# A nanobody against a Nonomuraea anti-sigma regulatory factor

The starting design is a nanobody that sets its CDR2 and CDR3 loops against a largely helical face of its target, an anti-sigma regulatory factor (Ser/Thr protein kinase) from Nonomuraea.

Target: MPLRCAITADLSLLRSRLHAFALSSGFSGERANDLIIAINEAAANILEHGTGSGVLTARRDAHGIWVEIVEPGGTLTADHLPPSDPPASAVRGFGLWIIRRLCDVVTVDHPDGHPRLRVHMSDTT

Starting design: QLQLVESGGGLVQAGGSMRLSCAASRNIANYTMGWHRQAPGKQRELVAKIIYRFTAYADSVKGRFTISRDNTKNTVYLQMNSLKVEDTAVYYCAAGPGDGKPDYWGQGTQVTVSS

Here is the predicted structure of the unmutated complex.
Amino acid sequence: MPLRCAITADLSLLRSRLHAFALSSGFSGERANDLIIAINEAAANILEHGTGSGVLTARRDAHGIWVEIVEPGGTLTADHLPPSDPPASAVRGFGLWIIRRLCDVVTVDHPDGHPRLRVHMSDTT
Amino acid sequence: QLQLVESGGGLVQAGGSMRLSCAASRNIANYTMGWHRQAPGKQRELVAKIIYRFTAYADSVKGRFTISRDNTKNTVYLQMNSLKVEDTAVYYCAAGPGDGKPDYWGQGTQVTVSS
């Protein structure tokens, strides 16, 4: 069953819903926790430095879970994603680097001109 | 409200070591915790930050300073080694959600490195 919810200041509720979705999709333990950490970083960034709103969707595919966050009016671009190598001195962009470290695939595109962060977590460790 | 209290500052000779502590009034496991410093006449700058198992450092302190935390004590530490006169500053503990600007600040602790 797909998940759809708004990004709000209640990050604890977001984490709880995403955790339930991950469990229902066959994810548990460290992989589920890493997904929760990554999405919490993305949501916190929208609340603290972005527009303050966004929409999360999550769905299961044949190989794992996709999670997408769209931030209407946001400024995130693919160029903001850090390289896969460890950051040399990551005072800025730390949250995005963490997302890259925790998720198997991370992309940014702009459907209808709004940034969409997409992550994929595969079933296998 | 999250309250942050720094301790451990003082006077130290160049080349010496010092450990700062930051006690938090509540659970910090989901906060990005950090140390910032402000030298006389300069802007406040990030020194180090930590969230979960991940850390980051300013280039000027890399290899000399280590940030760590003990979630059971709600405490963040900054181990400062090979101190230089340029490290002289007021050091502030800070906390915030995610990678953003901190929402909470301590009152600061003075570190003075003498030649």
């Amino acid at each position: 069953m797909p998940l759809r919810c708004a990004i709000t200041a209640d990050l604890s509720l977001l984490r709880s819903r995403l955790h339930a979705f991950a469990l229902s999709s066959g994810f548990s333990g460290e992989r589920a926790n890493d997904l929760i950490i990554a999405i919490n970083e993305a949501a916190a960034n929208i609340l603290e430095h972005g527009t303050g709103s966004g929409v999360l969707t999550a769905r299961r595919d044949a190989h794992g879970i996709w999670v997408e966050i769209v931030e209407p009016g946001g400024t995130l671009t693919a160029d903001h994603l850090p390289p896969s190598d460890p950051p040399a001195s990551a005072v800025r962009g730390f949250g995005l680097w963490i997302i890259r470290r925790l998720c198997d695939v991370v992309t940014v595109d702009h459907p209808d001109g709004h940034p969409r962060l997409r992550v994929h977590m595969s079933d296998t460790t | 409200q999250l309250q942050l209290v720094e301790s451990g500052g003082g006077l130290v000779q160049a080349g010496g070591s010092m450990r700062l502590s930051c006690a938090a009034s509540r659970n910090i496991a989901n906060y990005t915790m950090g140390w910032h410093r402000q030298a006389p006449g300069k802007q406040r700058e990030l020194v180090a930050k930590i969230i979960y198992r991940f850390t980051a450092y300013a280039d000027s302190v890399k290899g000399r300073f280590t940030i760590s935390r003990d979630n059971t004590k709600n405490t963040v530490y900054l181990q400062m080694n090979s101190l230089k006169v340029e490290d002289t500053a007021v050091y502030y503990c800070a906390a915030g959600p995610g990678d953003g600007k901190p929402d909470y600040w301590g009152q600061g602790t003075q570190v003075t490195v003498s030649s």

In CDR2, Lys49, Ile51, Phe54 and Ala56 gather around target Phe94, while Arg53 pairs with target Asp34. In CDR3, Asp99 hydrogen-bonds to the target backbone from Gly93 to Gly95. Numbering is sequential along each chain, and all mutations are in the binder. However plausible, the structures and binding effects here are computed, not measured.

## Round 1

Q: Binder Tyr52 rests on target Ile37, Arg53 forms a salt bridge with target Asp34, and Ala56 touches target Phe94. What do Tyr52Arg, Arg53Leu and Ala56Tyr do together?

A: Predicted binding is reduced, so the start remains the current lead. No reliable pose emerges, and this round cannot assign the loss to any one mutation.

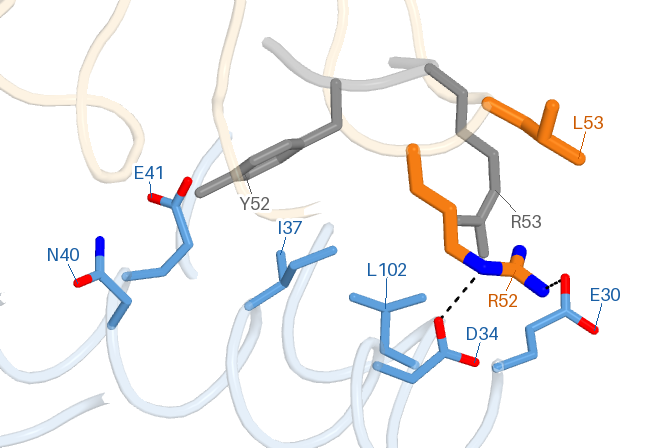
Tyr52Arg and Arg53Leu, with old side chains gray, new ones orange, and target residues including Asp34 and Ile37 blue. Only one of the repeated predictions is pictured each time, with dashes for its possible hydrogen bonds; some don't hold up in repeat predictions, and the text doesn't count them.

## Round 2

Q: Binder Ala56 offers target Phe94 only a methyl group. How does the much larger Ala56Trp compare?

A: Predicted binding is essentially unchanged, and alanine stays. Bulk seems tolerated here, though the tryptophan's placement is uncertain.

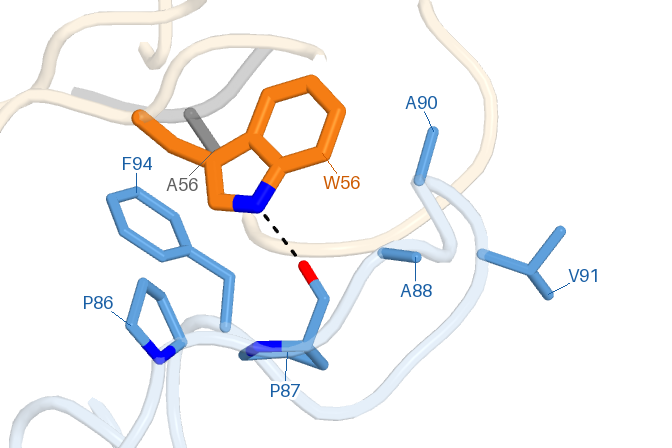
Ala56Trp beside target Ala88, Ala90 and Phe94.

## Round 3

Q: Ala56Glu puts an acid at that same contact with target Phe94. What follows?

A: The variant underperforms in silico and is dropped. Its geometry is unresolved, but a charge may be costly beside a nonpolar ring.

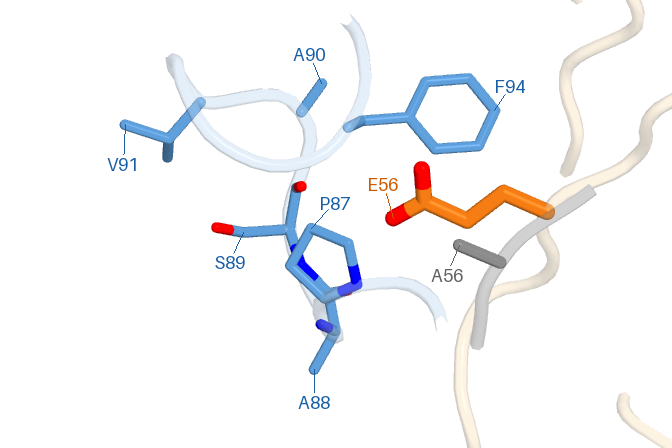
Ala56Glu with target Ala88, Val91 and Phe94.

## Round 4

Q: Binder Ile51 also leans on target Phe94. What happens when Ile51Gly removes its side chain?

A: Predicted binding is reduced, so the current lead stands. There is no dependable structure to inspect, but glycine plausibly gives up hydrophobic contact and loosens the loop.

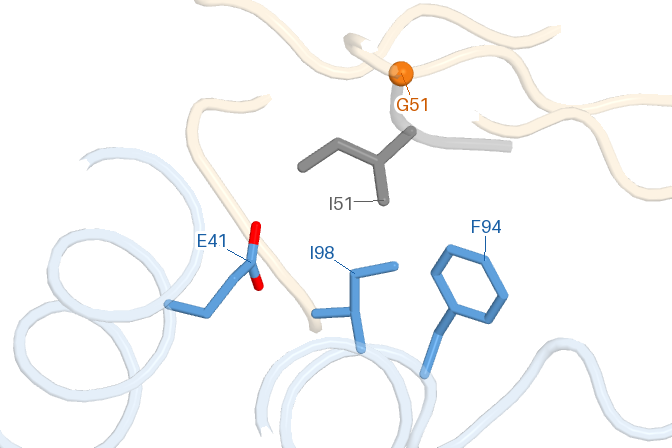
Ile51Gly near target Glu41, Phe94 and Ile98.

## Round 5

Q: Binder Lys49 lies against target Phe94. What does reversing its charge with Lys49Glu do?

A: Glutamate underperforms lysine in silico and is set aside. The pose is uncertain, though lysine's longer hydrocarbon stem may make a better neighbour for the ring.

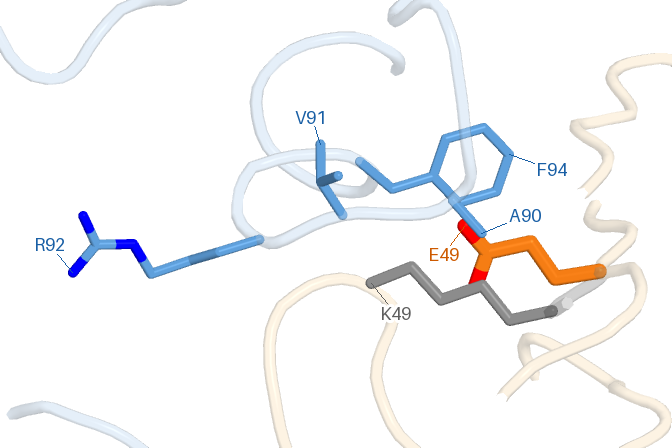
Lys49Glu alongside target Ala90, Arg92 and Phe94.

## Round 6

Q: Ile51Leu moves a branch in the side chain touching target Phe94 without altering its size. Does that matter?

A: Predicted binding is greatly improved, and this becomes the current lead. Leu51 keeps target Phe94 and reaches target Ile98, while binder Tyr52 gains packing and a hydrogen bond with target Glu41. Branching farther from the backbone probably fits this hydrophobic patch better.

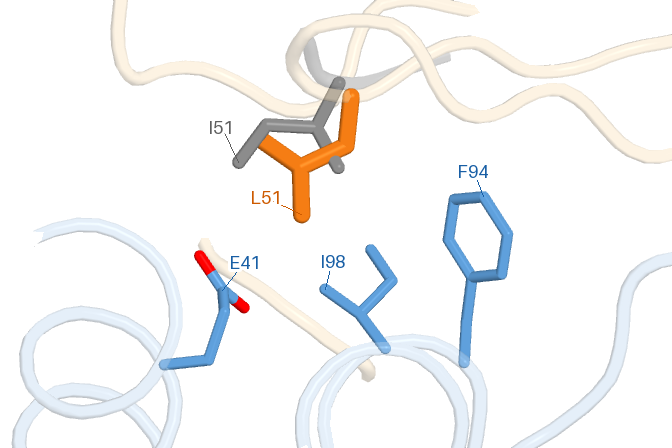
Ile51Leu among target Glu41, Phe94 and Ile98.

## Round 7

Q: Binder Ala58 just grazes target Ala88. What is the effect of the more polar Ala58Asn?

A: The two designs roughly tie in silico, and Ala58 is retained. Asparagine makes the same glancing contact, suggesting a peripheral position.

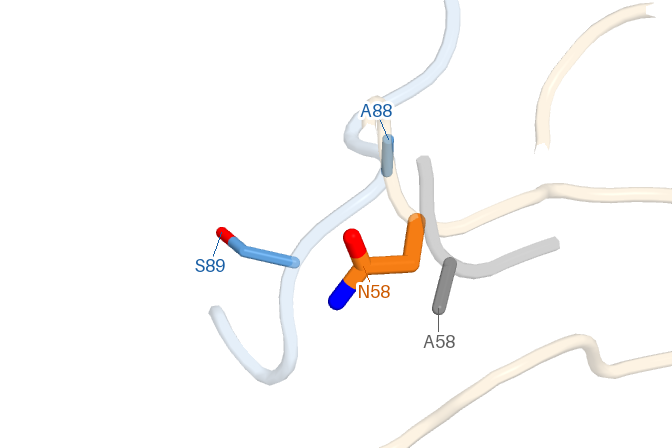
Ala58Asn near target Ala88 and Ser89.

## Round 8

Q: Binder Gly98, in CDR3, makes only faint contact with target Glu41 and Glu48. How does Gly98Tyr fare?

A: It underperforms in silico and is not kept. The ring meets target Leu11, Asn40, Glu41 and Ala44. Next door, binder Asp99 gains packing against target Gly95 but loses it with target Arg92 and Gly93, along with its hydrogen bond to the Gly93 backbone. Disturbing that grip may cost more than the ring adds.

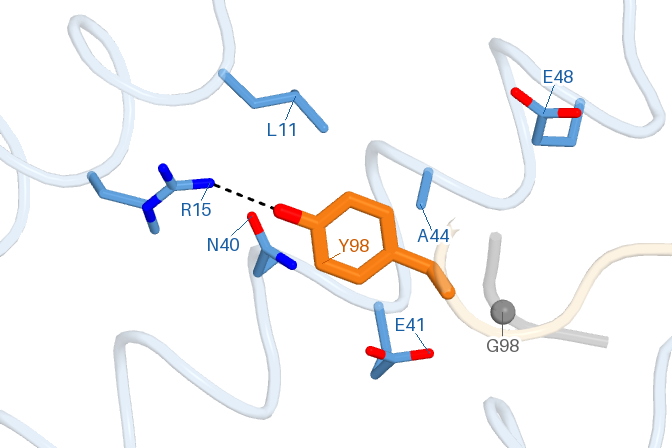
Gly98Tyr with target Leu11, Asn40, Glu41 and Ala44.

## Round 9

Q: Binder Arg53 pairs its positive charge with target Asp34. What does Arg53His bring?

A: Predicted binding is sharply reduced, and arginine stays. Histidine is shorter and mostly neutral, so it may lose the salt bridge, but without a trustworthy pose the size of the drop is unexplained.

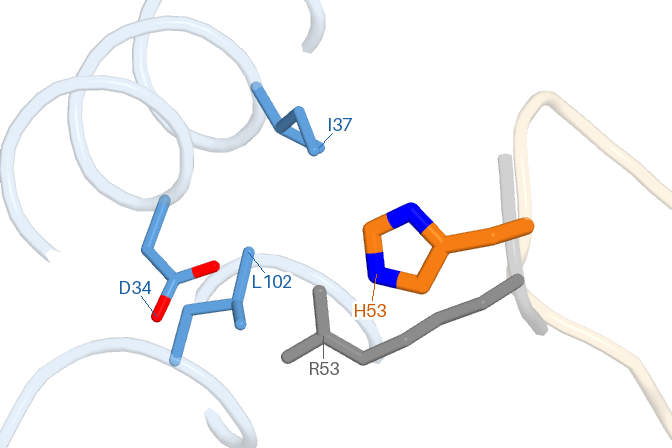
Arg53His beside target Asp34, Ile37 and Leu102.

## Round 10

Q: Binder Asn30, in CDR1, has no steady contact with the target. What comes of Asn30Phe?

A: It outperforms the current lead in silico and takes its place. Phe30 lies against target Arg15, Ile36 and Ile37, and its backbone hydrogen-bonds to target Asn40. Covering this largely nonpolar helical surface is the likely benefit.

Elsewhere, binder Leu46 picks up target Val91, and binder Leu51 reaches target Ile37. Binder Tyr52 gains target Asn33 but gives up hydrogen bonds to target Asn40 and Glu41.

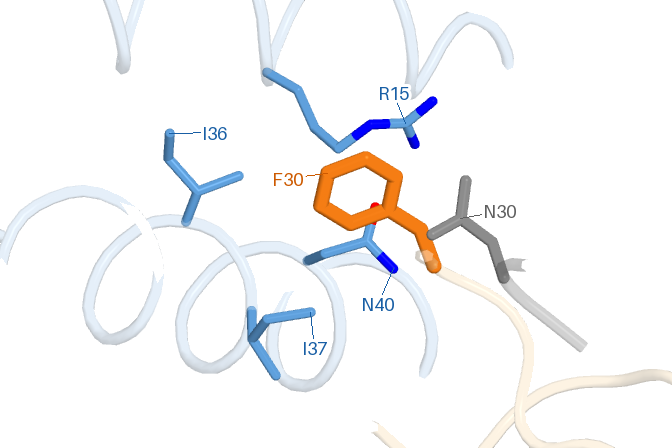
Asn30Phe with target Arg15, Ile36, Ile37 and Asn40.

## Round 11

Q: Binder Tyr52 now touches target Asn33, Asp34, Ile37 and Leu102, and hydrogen-bonds to that aspartate. How does Tyr52Arg perform alone?

A: Predicted binding is greatly reduced, so the mutation is discarded. Arg52 still touches target Ile37 and forms salt bridges with target Glu30 and Asp34, but binder Arg53 loses its bridge to Asp34. The adjacent arginines may compete, and the new ion pairs apparently cannot replace the ring's packing.

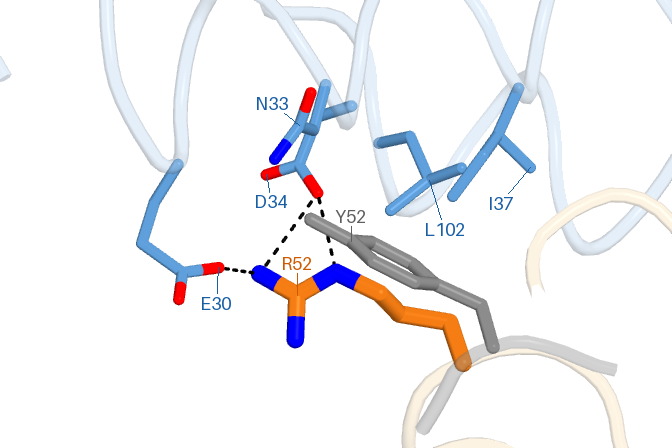
Tyr52Arg near target Glu30, Asp34 and Ile37.

## Round 12

Q: In the current lead, Arg53 forms salt bridges with target Glu30 and Asp34. What does Arg53Tyr do?

A: Predicted binding is about the same, and Arg53 remains. Tyrosine only brushes target Asp34 and Leu102, while binder Leu46 and Leu51 lose target Val91 and Phe94, respectively. The bridges therefore seem dispensable here. The contacts do not explain why histidine, tried in an earlier lead, fares so differently.

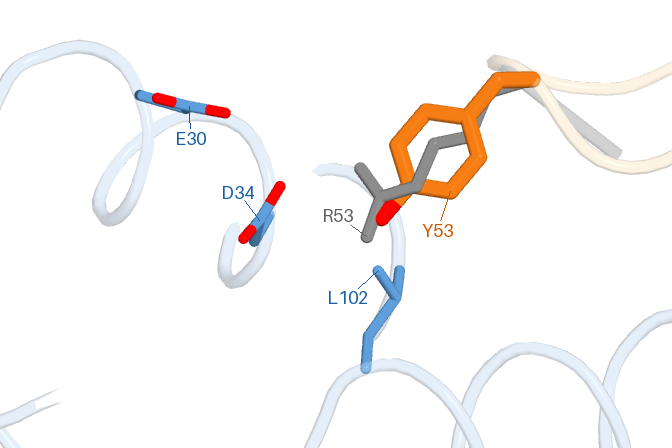
Arg53Tyr alongside target Glu30, Asp34 and Leu102.

## Round 13

Q: Binder Leu51 contacts target Ile37, Glu41, Phe94 and Ile98. With Phe30 in the binder, what does the reversion Leu51Ile do?

A: It underperforms by a wide margin in silico, so leucine stays. Ile51 misses target Ile37, and binder Thr32 loses target Phe94. Backbone hydrogen bonds to target Asn40 and Glu41 pass from binder Phe30 and Gly98 to Pro97 and Asp99. The branch point seems to influence how all three loops sit.

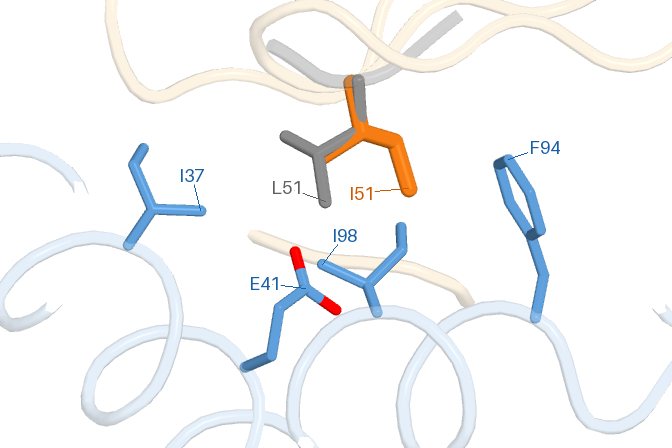
Leu51Ile among target Ile37, Glu41, Phe94 and Ile98.

## Round 14

Q: Binder Phe30 covers target Arg15, Ile36 and Ile37. How does Phe30Leu, an aliphatic replacement, compare?

A: Predicted binding is strongly reduced, and the ring is retained. Leucine touches target Arg15 and Ile37 but loses Ile36 and the backbone hydrogen bond to target Asn40. Hydrophobicity alone seems insufficient without a broad, flat face.

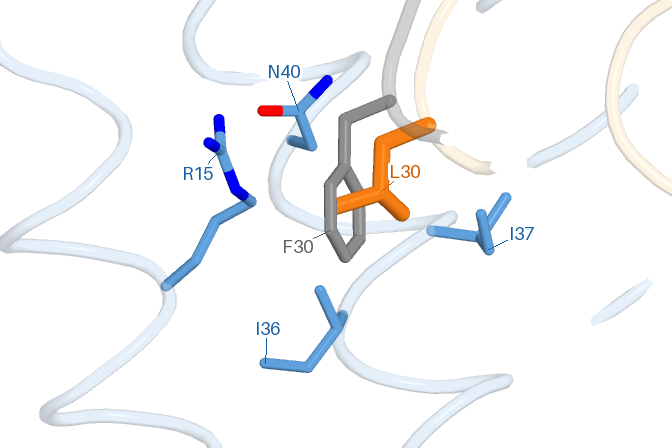
Phe30Leu beside target Arg15, Ile36 and Ile37.

## Round 15

Q: Binder Tyr52 hydrogen-bonds to target Asp34 amid its other contacts, Tyr57 skims target Ser89, and the Gly98 backbone hydrogen-bonds to target Glu41. What results from combining Tyr52Phe, Tyr57Ile and Gly98Ser?

A: Predicted binding is improved, and all three enter the current lead. Phe52 keeps only target Ile37, and Ile57 grazes target Ala88. Ser98 hydrogen-bonds to target Glu41 and, with binder Asp99, gains contact with target Phe94. Losses include the backbone bond from binder Phe30 to target Asn40. A small hydroxyl-bearing side chain may suit position 98, but no mutation can be credited separately.

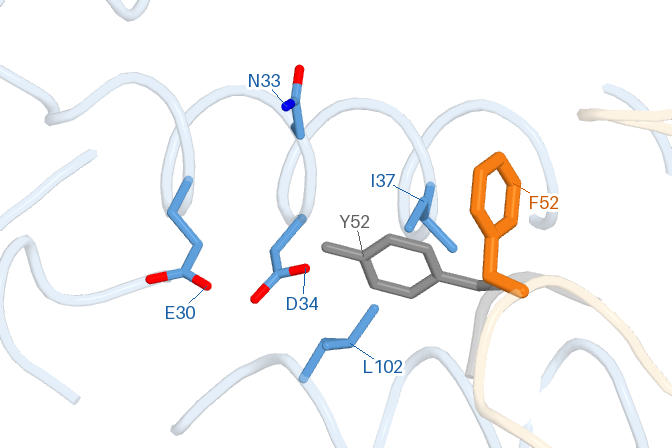
Tyr52Phe with target Asn33, Asp34, Ile37 and Leu102.

## Round 16

Q: Binder Phe30 rests against target Arg15, Ile36, Ile37 and Asn40. What happens with Phe30Asp?

A: The variant heavily underperforms in silico and is dropped. Asp30 forms a salt bridge with target Arg15 but loses the packing. An exposed ion pair probably cannot repay uncovering the isoleucines.

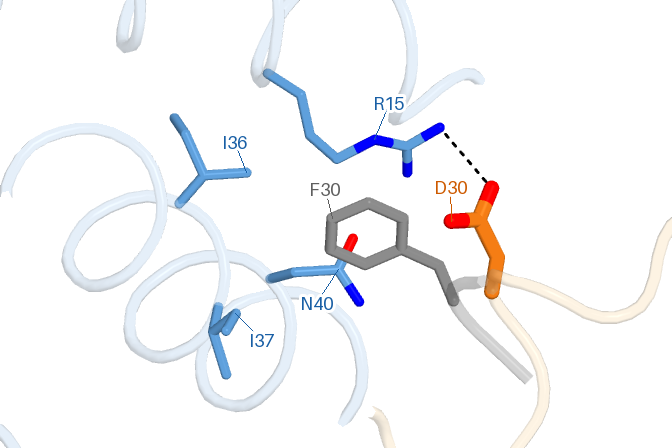
Phe30Asp near target Arg15, Ile36, Ile37 and Asn40.

## Round 17

Q: Binder Phe54 sits among target Phe94, Trp97, Ile98 and Leu102. What is the effect of Phe54Ile?

A: Predicted binding is much reduced, so Phe54 stays. Isoleucine keeps most of those partners but trades target Leu102 for Arg101. The smaller, branched side chain likely fills this hydrophobic site less well.

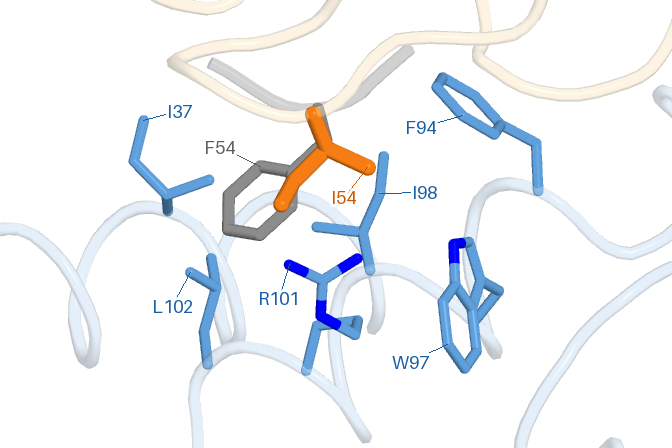
Phe54Ile with target Phe94, Trp97, Ile98, Arg101 and Leu102.

## Round 18

Q: Binder Ala56 now touches target Ala88 and Phe94. How does Ala56Tyr fare by itself?

A: Predicted binding is effectively unchanged, and the current lead stands. Tyr56 adds contact with target Ala90 and a hydrogen bond to the target Ala88 backbone, while binder Lys49 bonds to the target Ala90 backbone. However, binder Phe54 loses target Phe94, so gains and losses may cancel.

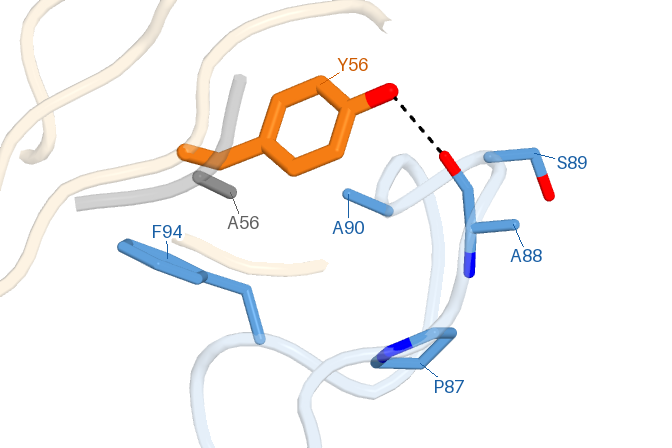
Ala56Tyr beside target Ala88, Ala90 and Phe94.

## The resulting design

The best design overall comes from round 15 and far outperforms the start in silico, with a confidently modelled interface. It carries Asn30Phe, Ile51Leu, Tyr52Phe, Tyr57Ile and Gly98Ser.

Final design: QLQLVESGGGLVQAGGSMRLSCAASRNIAFYTMGWHRQAPGKQRELVAKILFRFTAIADSVKGRFTISRDNTKNTVYLQMNSLKVEDTAVYYCAAGPSDGKPDYWGQGTQVTVSS

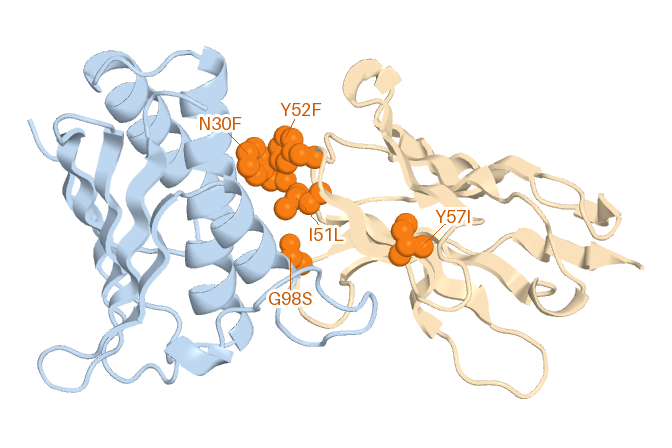
The whole final complex, with the target pale blue, the binder pale orange, and side chains that differ from the start as orange spheres.

## What this target wants from a binder

The predictions favor hydrophobic side chains of particular shapes against the target's helices. The clearest preferences are binder Phe30 over target Ile36 and Ile37, binder Leu51 beside target Ile98, and binder Phe54 among target Phe94, Trp97, Ile98 and Leu102. Binder position 52 suits an aromatic ring against target Ile37, and binder Lys49 helps surround target Phe94.

Polar contacts complete the modelled interface. Binder Asp99 holds the target backbone from Gly93 to Gly95, although it is never varied, and position 98 suits a small residue near target Glu41. Binder Arg53 pairs with target Asp34, yet tyrosine serves about as well. Binder position 56 accepts large rings and position 58 accepts asparagine, without predicted gain.

In the binder, the predictions argue against acids at 30, 49 or 56, aliphatic replacements for the rings at 30 or 54, isoleucine or glycine at 51, arginine at 52, histidine at 53 and tyrosine at 98. They also disfavor trading well-fitted packing for a new salt bridge.